The target is S-adenosylmethionine tRNA ribosyltransferase from Actinomycetes.

Target sequence: MPSSAAADAKYCSDACRRHRIDDTDRALERAISDILDARALTSSTCPSEAARRVAPDDWRPLMEPARRAARRMVARGEAEITQGGSVVDPSTAKGPIRIRRPR

Starting binder sequence: SPAARLAALERRRERLQDEFERFLARNGYLSSAFRNLSPAERRRNARVERRYFRKFDRVDRLIAAQ

Co-folded model of the target and the binder:
Amino acid sequence: MPSSAAADAKYCSDACRRHRIDDTDRALERAISDILDARALTSSTCPSEAARRVAPDDWRPLMEPARRAARRMVARGEAEITQGGSVVDPSTAKGPIRIRRPR
Amino acid sequence: SPAARLAALERRRERLQDEFERFLARNGYLSSAFRNLSPAERRRNARVERRYFRKFDRVDRLIAAQ
């Protein structure tokens, strides 16, 4: 008889970590969408705003993920990324960004 | 007018967001570099962040009251 039940418990921990990362990424996209939908169509948000909404007590590690979430939304046509009011290429943008709905 | 007041508050918030994002960029928060900050730098940054959060909370309350 196999005793696999005890061994299976340890593998769940790694799968749980991968699912948590995916959940965080989805939560950041939802946060960006919720913020933008609550504002005038000409308004914008930023990655720190989304990060703080998702994890108010531990938002700093979410800054890079929030920027990635914005890039995924741009790729789907759901957002634009701007710097200084001008739309920029999400894959090459350096420094602070704004996120808005497409015009 | 109420619309003009709301627009002015939103511009204030936008300027505050720009300032905060620049502060974050200078301190490595747009990447993983912030993890290399010294304990003294972390304490200073925490104080600055709390000041920004209070300002955001205040302007957000004013916007919500419109």

Every structure and every effect on binding described here comes from computation, not experiment.

## Candidate 1: E21A+R35D

Adding E21A+R35D to the binder should make binding far weaker. The variant has no reliable modelled placement on the target. In the starting design, binder Glu21 in helix 1 lies against target Cys46 and Pro96 and hydrogen bonds to Ser48, including its backbone, while binder Arg35 only grazes target Pro61. Alanine cannot make those hydrogen bonds, a plausible cause, though the charge reversal at 35 may contribute. The starting design remains the running best.

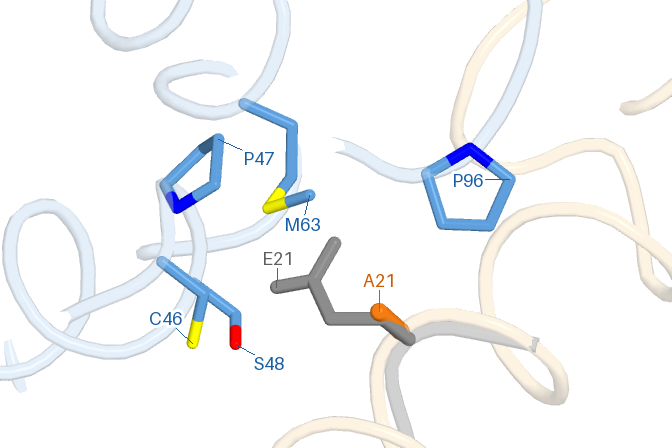
E21A, laid onto the earlier design's pose near target Cys46, Ser48 and Pro96, with the old side chain gray, the new one orange and target residues blue. Dashes in these pictures mark polar contacts in a single prediction; the text follows the consensus of the predictions, so the two can differ.

## Candidate 2: A25D+L30F

With A25D+L30F, affinity for the target will probably increase. Binder Ala25 touches target Pro96, and aspartate reaches Gly95 as well. In the loop after helix 1, binder Leu30 rests on target Gly95 and Pro96, whereas phenylalanine meets Pro47, Met63 and Arg67. Binder Gln17 also switches a hydrogen bond from target Glu49 to Ser48, and binder Tyr29 gains contact with target Trp59. The larger ring may fill this largely nonpolar patch better, but neither replacement is tested alone. Both are carried forward.

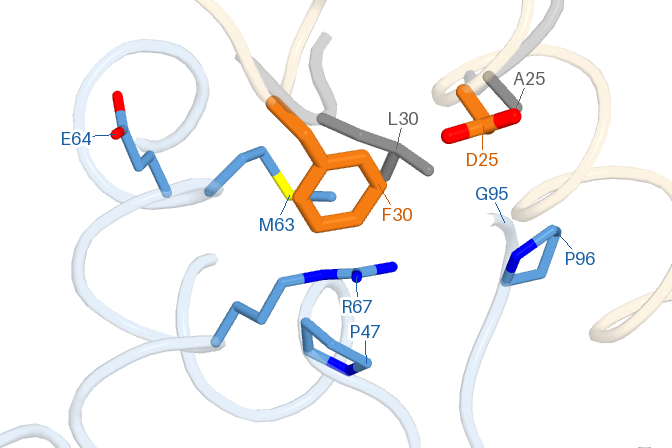
A25D+L30F with target Pro47, Met63, Arg67, Gly95 and Pro96.

## Candidate 3: Y29T

If Y29T goes ahead, the running best is expected to remain the better binder. In the binder's loop, Tyr29 spans target Trp59 and Arg60, while threonine keeps only Arg60. The short side chain apparently cannot cover the tryptophan as an aromatic ring does, so tyrosine stays.

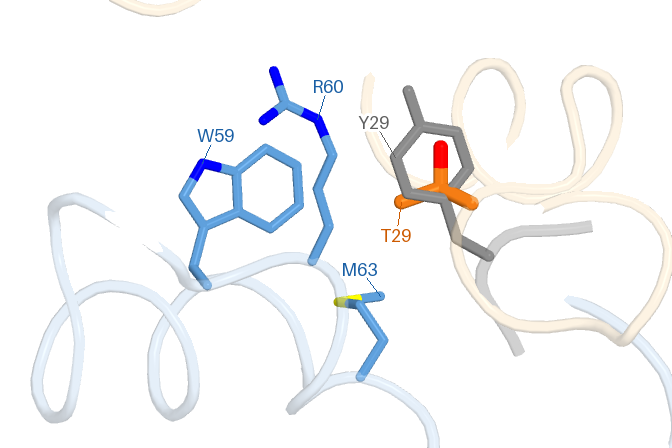
Y29T with target Trp59, Arg60 and Met63.

## Candidate 4: F20H+E21Y

The F20H+E21Y variant's predicted binding falls far below that of the running best. Binder Phe20 contacts target Ser48, while the more polar histidine sits against Trp59. Tyrosine at 21 reaches target Pro47, Gly95, Pro96 and Ile97, but gives up glutamate's contact with Cys46 and its hydrogen bonds to Ser48. The added surface may be a poor substitute for those bonds, although His20 could share the blame. Neither replacement is kept.

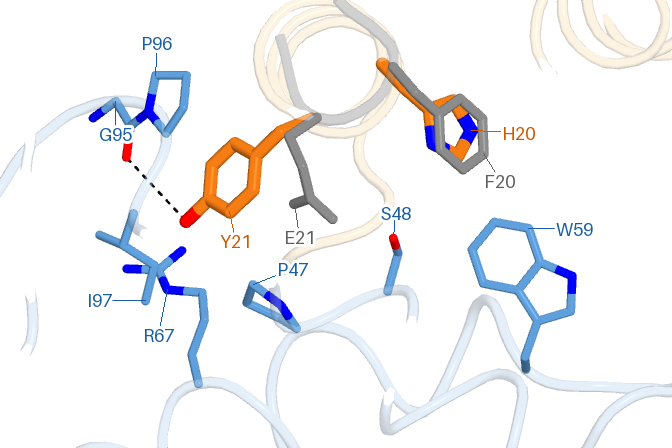
F20H+E21Y with target Pro47, Ser48, Trp59, Gly95, Pro96 and Ile97.

## Candidate 5: E21T+F30M

Introducing E21T+F30M should weaken binding greatly. Threonine at binder position 21 touches only target Pro96, and the hydrogen bonds to Ser48 disappear. Methionine at 30 keeps target Met63 and picks up Pro96, but loses Pro47 and Arg67. A new salt bridge from binder Glu14 to target Arg98 does not compensate. The pair is dropped. Each variant lacking Glu21 has fared badly, which suggests that its hydrogen bonds matter, though each also carries another replacement.

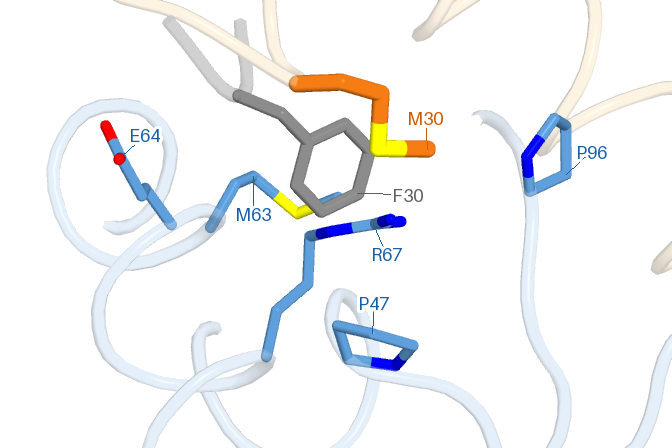
F30M with target Pro47, Met63, Arg67 and Pro96.

## Candidate 6: R35H

With R35H, affinity will probably decrease. Neither arginine nor histidine at this position in binder helix 2 holds a steady contact with the target, so the contacts do not explain the loss. Arg35 is retained.

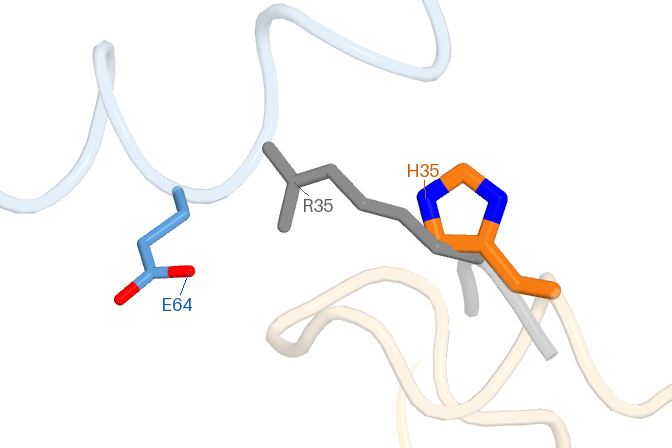
R35H with target Glu64.

## Candidate 7: F34L+E49S

If F34L+E49S goes ahead, the running best is predicted to be much the better binder. No trustworthy arrangement of the complex emerges. In the running best, binder Phe34 leans on target Arg60, and binder Glu49 in helix 3 forms a salt bridge with that arginine while lying against Trp59. Removing both the ring and the negative charge plausibly leaves Arg60 poorly held. Both replacements are discarded.

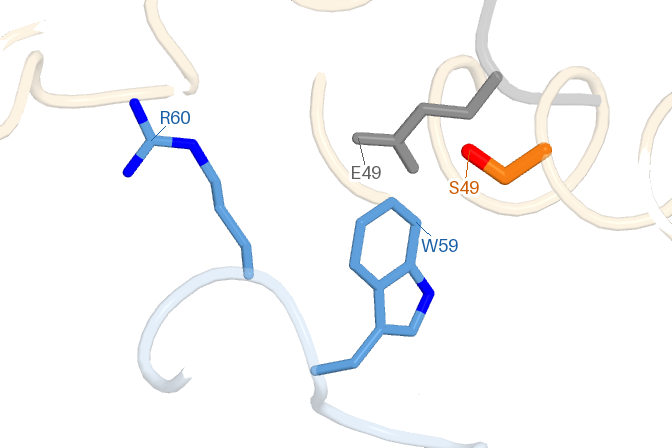
E49S with target Trp59 and Arg60.

## Candidate 8: E14F+F34Y

The E14F+F34Y variant's modelled binding outperforms the running best. Binder Glu14 in helix 1 engages target Arg98 through a backbone hydrogen bond. Phenylalanine preserves that bond and adds side-chain contact with the arginine, while tyrosine at 34 maintains the contact with target Arg60. Aromatic rings can lie favorably along arginine's flat, charged end, which may account for the gain, but the contributions cannot be separated. Both replacements enter the running best.

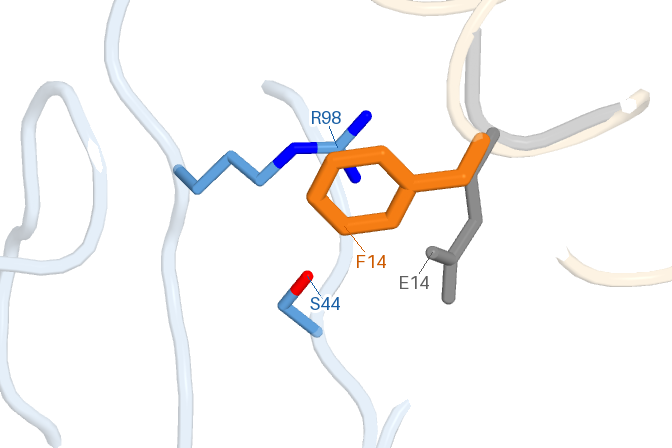
E14F with target Ser44 and Arg98.

## Candidate 9: E49A+F53Y

Adding E49A+F53Y should make binding much weaker. The model cannot settle this variant on the target with any confidence. Alanine cannot supply the salt bridge from binder Glu49 to target Arg60, and tyrosine adds a hydroxyl where binder Phe53 nestles against target Arg52 and Trp59. As with E49S, losing the acid is a likely cause, though it is never tested alone. The running best is unchanged.

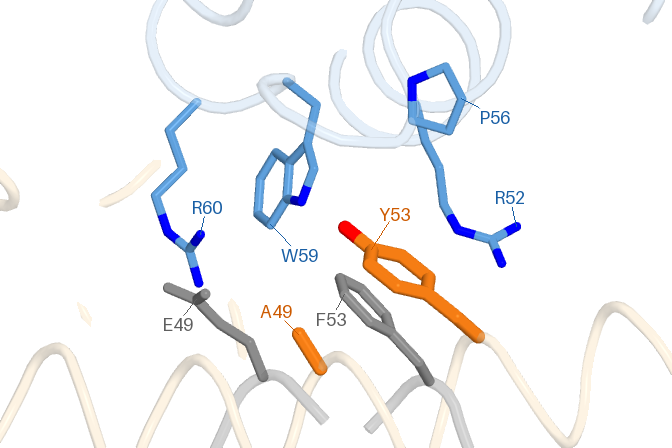
E49A+F53Y with target Arg52, Pro56, Trp59 and Arg60.

## Candidate 10: A46R

With A46R, affinity will probably stay about the same. Binder Ala46 in helix 3 scarcely reaches target Arg60. Arginine makes fuller contact but brings positive charges together, so the added contact and the repulsion may cancel. Alanine stays.

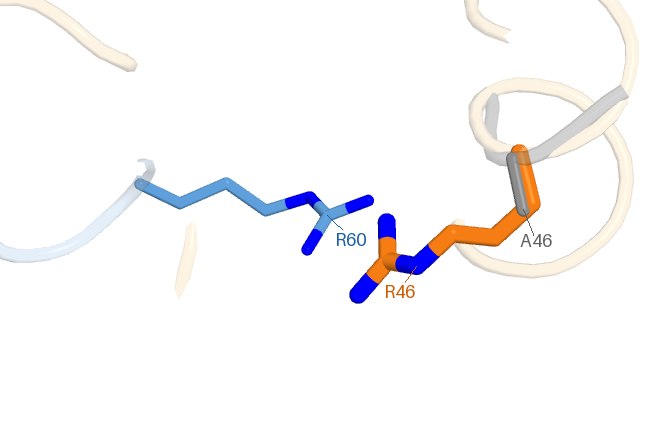
A46R with target Arg60.

## Candidate 11: R13A+L24V

If R13A+L24V goes ahead, the running best is expected to bind far better than the variant. The variant's position on the target is left uncertain. Binder Arg13 forms a salt bridge with target Glu49, despite sitting near the positive Arg39, and binder Leu24 fits against target Trp59 and Met63. Alanine removes the charge, while valine is shorter than leucine and less suited to a helix. Either could explain the loss, and neither is kept.

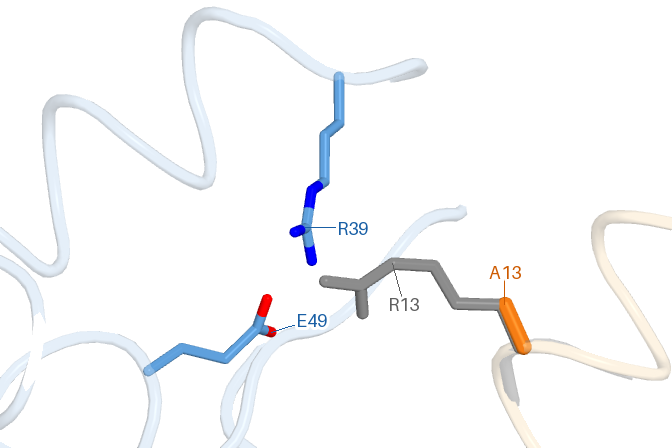
R13A, laid onto the earlier design's pose, with target Arg39 and Glu49.

## Candidate 12: F14T+L24M

The F14T+L24M variant is predicted to underperform the running best by a wide margin. Threonine at binder position 14 loses both the side-chain contact and the backbone hydrogen bond with target Arg98. Methionine at 24 retains target Trp59 and Met63 and adds Ser48, while binder Gln17 loses its hydrogen bond to Ser48. Uncovering Arg98 is a plausible cause, though the flexible methionine may also fit less well than leucine. The pair is set aside.

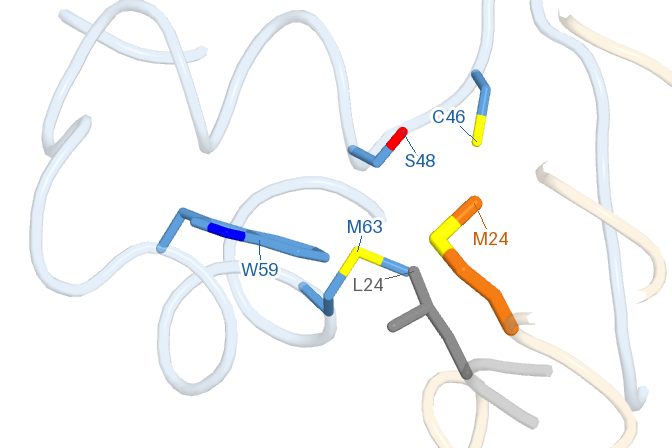
L24M with target Cys46, Ser48, Trp59 and Met63.

## Candidate 13: S31T

Adding S31T to the binder should make little difference to binding. Serine and threonine at this loop position both just brush target Glu64, so the extra methyl group seems to have little to engage. Ser31 remains.

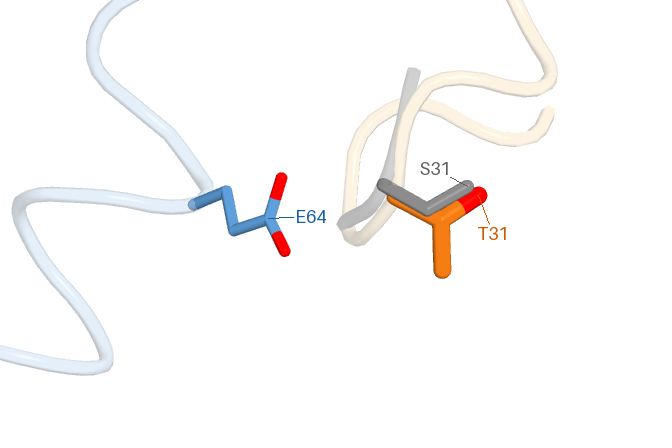
S31T with target Glu64.

## Candidate 14: D18E

With D18E, affinity will probably drop. Binder Asp18 in helix 1 makes a salt bridge with target Arg98, whereas glutamate hardly meets it, and the backbone hydrogen bond from binder Phe14 to Arg98 also goes. The charge is unchanged, so the extra length probably puts the acid in the wrong place. Aspartate is retained.

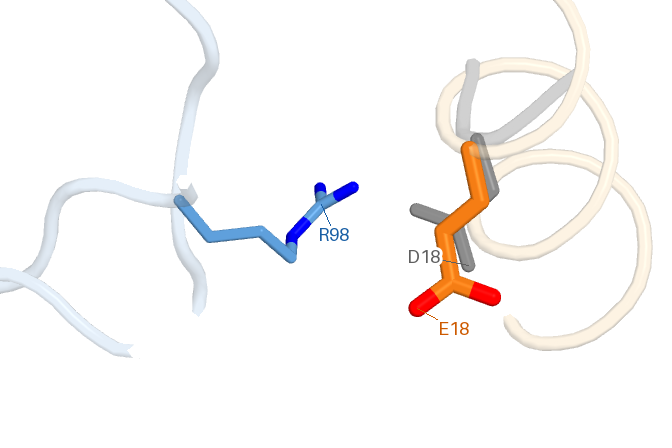
D18E with target Arg98.

## Candidate 15: Y29I+Y34M

If Y29I+Y34M goes ahead, the running best should remain the stronger binder. Isoleucine at binder position 29 still reaches target Trp59 and Arg60, but methionine at 34 makes only glancing contact with Arg60, and binder Glu21 loses touch with target Pro96. Together with Y29T, this suggests that the patch prefers broad aromatic faces, though the share of each replacement is unknown. Both tyrosines stay.

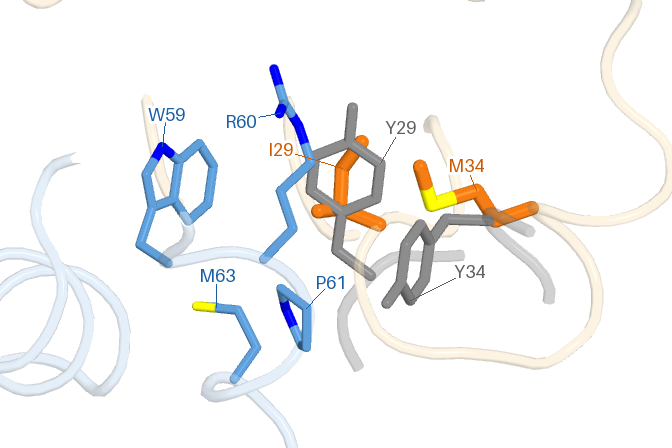
Y29I+Y34M with target Trp59, Arg60, Pro61 and Met63.

## Candidate 16: D60E

The D60E variant's computed binding surpasses the running best. Binder Asp60 in helix 3 has no lasting target contact, and glutamate comes close to the similarly charged target Glu49. Binder Gln17 trades its hydrogen bond to target Ser48 for bonds to Glu49 and Arg98. Meanwhile, binder Arg13 loses its salt bridge and Phe14 its backbone hydrogen bond. These mixed changes do not clearly explain the gain, though the new Gln17 bonds may help. D60E is carried forward.

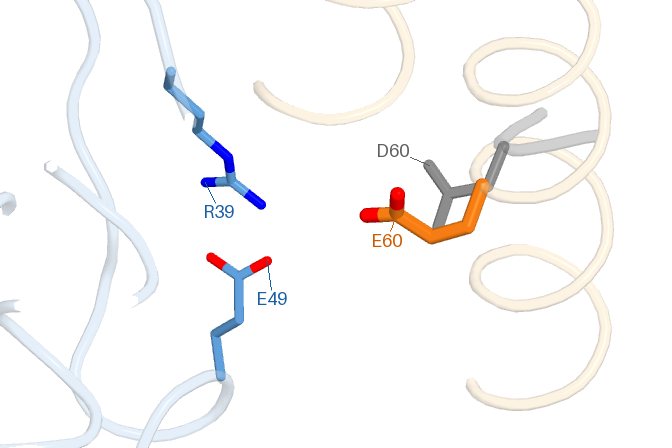
D60E with target Arg39 and Glu49.

## The resulting binder

The overall best design carries E14F+A25D+L30F+F34Y+D60E. It is predicted to bind far better than the starting design, with a confidently modelled interface.

Final binder sequence: SPAARLAALERRRFRLQDEFERFLDRNGYFSSAYRNLSPAERRRNARVERRYFRKFDRVERLIAAQ

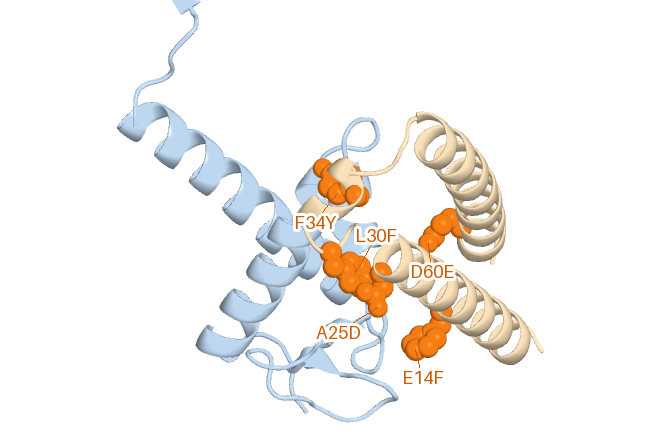
The whole final complex, with the target pale blue, the binder pale orange and the side chains that differ from the start as orange spheres.

## What this target wants

The predictions favor a binder that surrounds target Trp59 and Arg60 with large, mostly aromatic side chains. Binder Phe20, Leu24, Tyr29 and Phe53 cover the tryptophan, while Tyr29 and Tyr34 lie against the arginine and binder Glu49 supplies an opposite charge. Nearby, binder Phe30 sits among target Met63, Arg67, Gly95 and Pro96 in the final model, with binder Asp25 also touching Pro96.

Along helix 1, the predictions favor well-placed polar groups: Glu21 to hydrogen bond with target Ser48, and Gln17 to link target Glu49 and Arg98. Beside Arg98, they favor a ring at binder position 14 and aspartate over glutamate at 18, although the Asp18 salt bridge is not among the final model's contacts. Arg35 and Glu60 are preferred for reasons the contacts leave unclear, while positions 31 and 46 tolerate the replacements tried.

The changes to avoid, by these predictions, are removing the acids at binder positions 21 and 49, shrinking the rings that face target Trp59, Arg60 and Arg98, and trimming Arg13 and Leu24 together. Much of this evidence comes from paired replacements, so it supports keeping these groups of contacts more firmly than it ranks any single residue.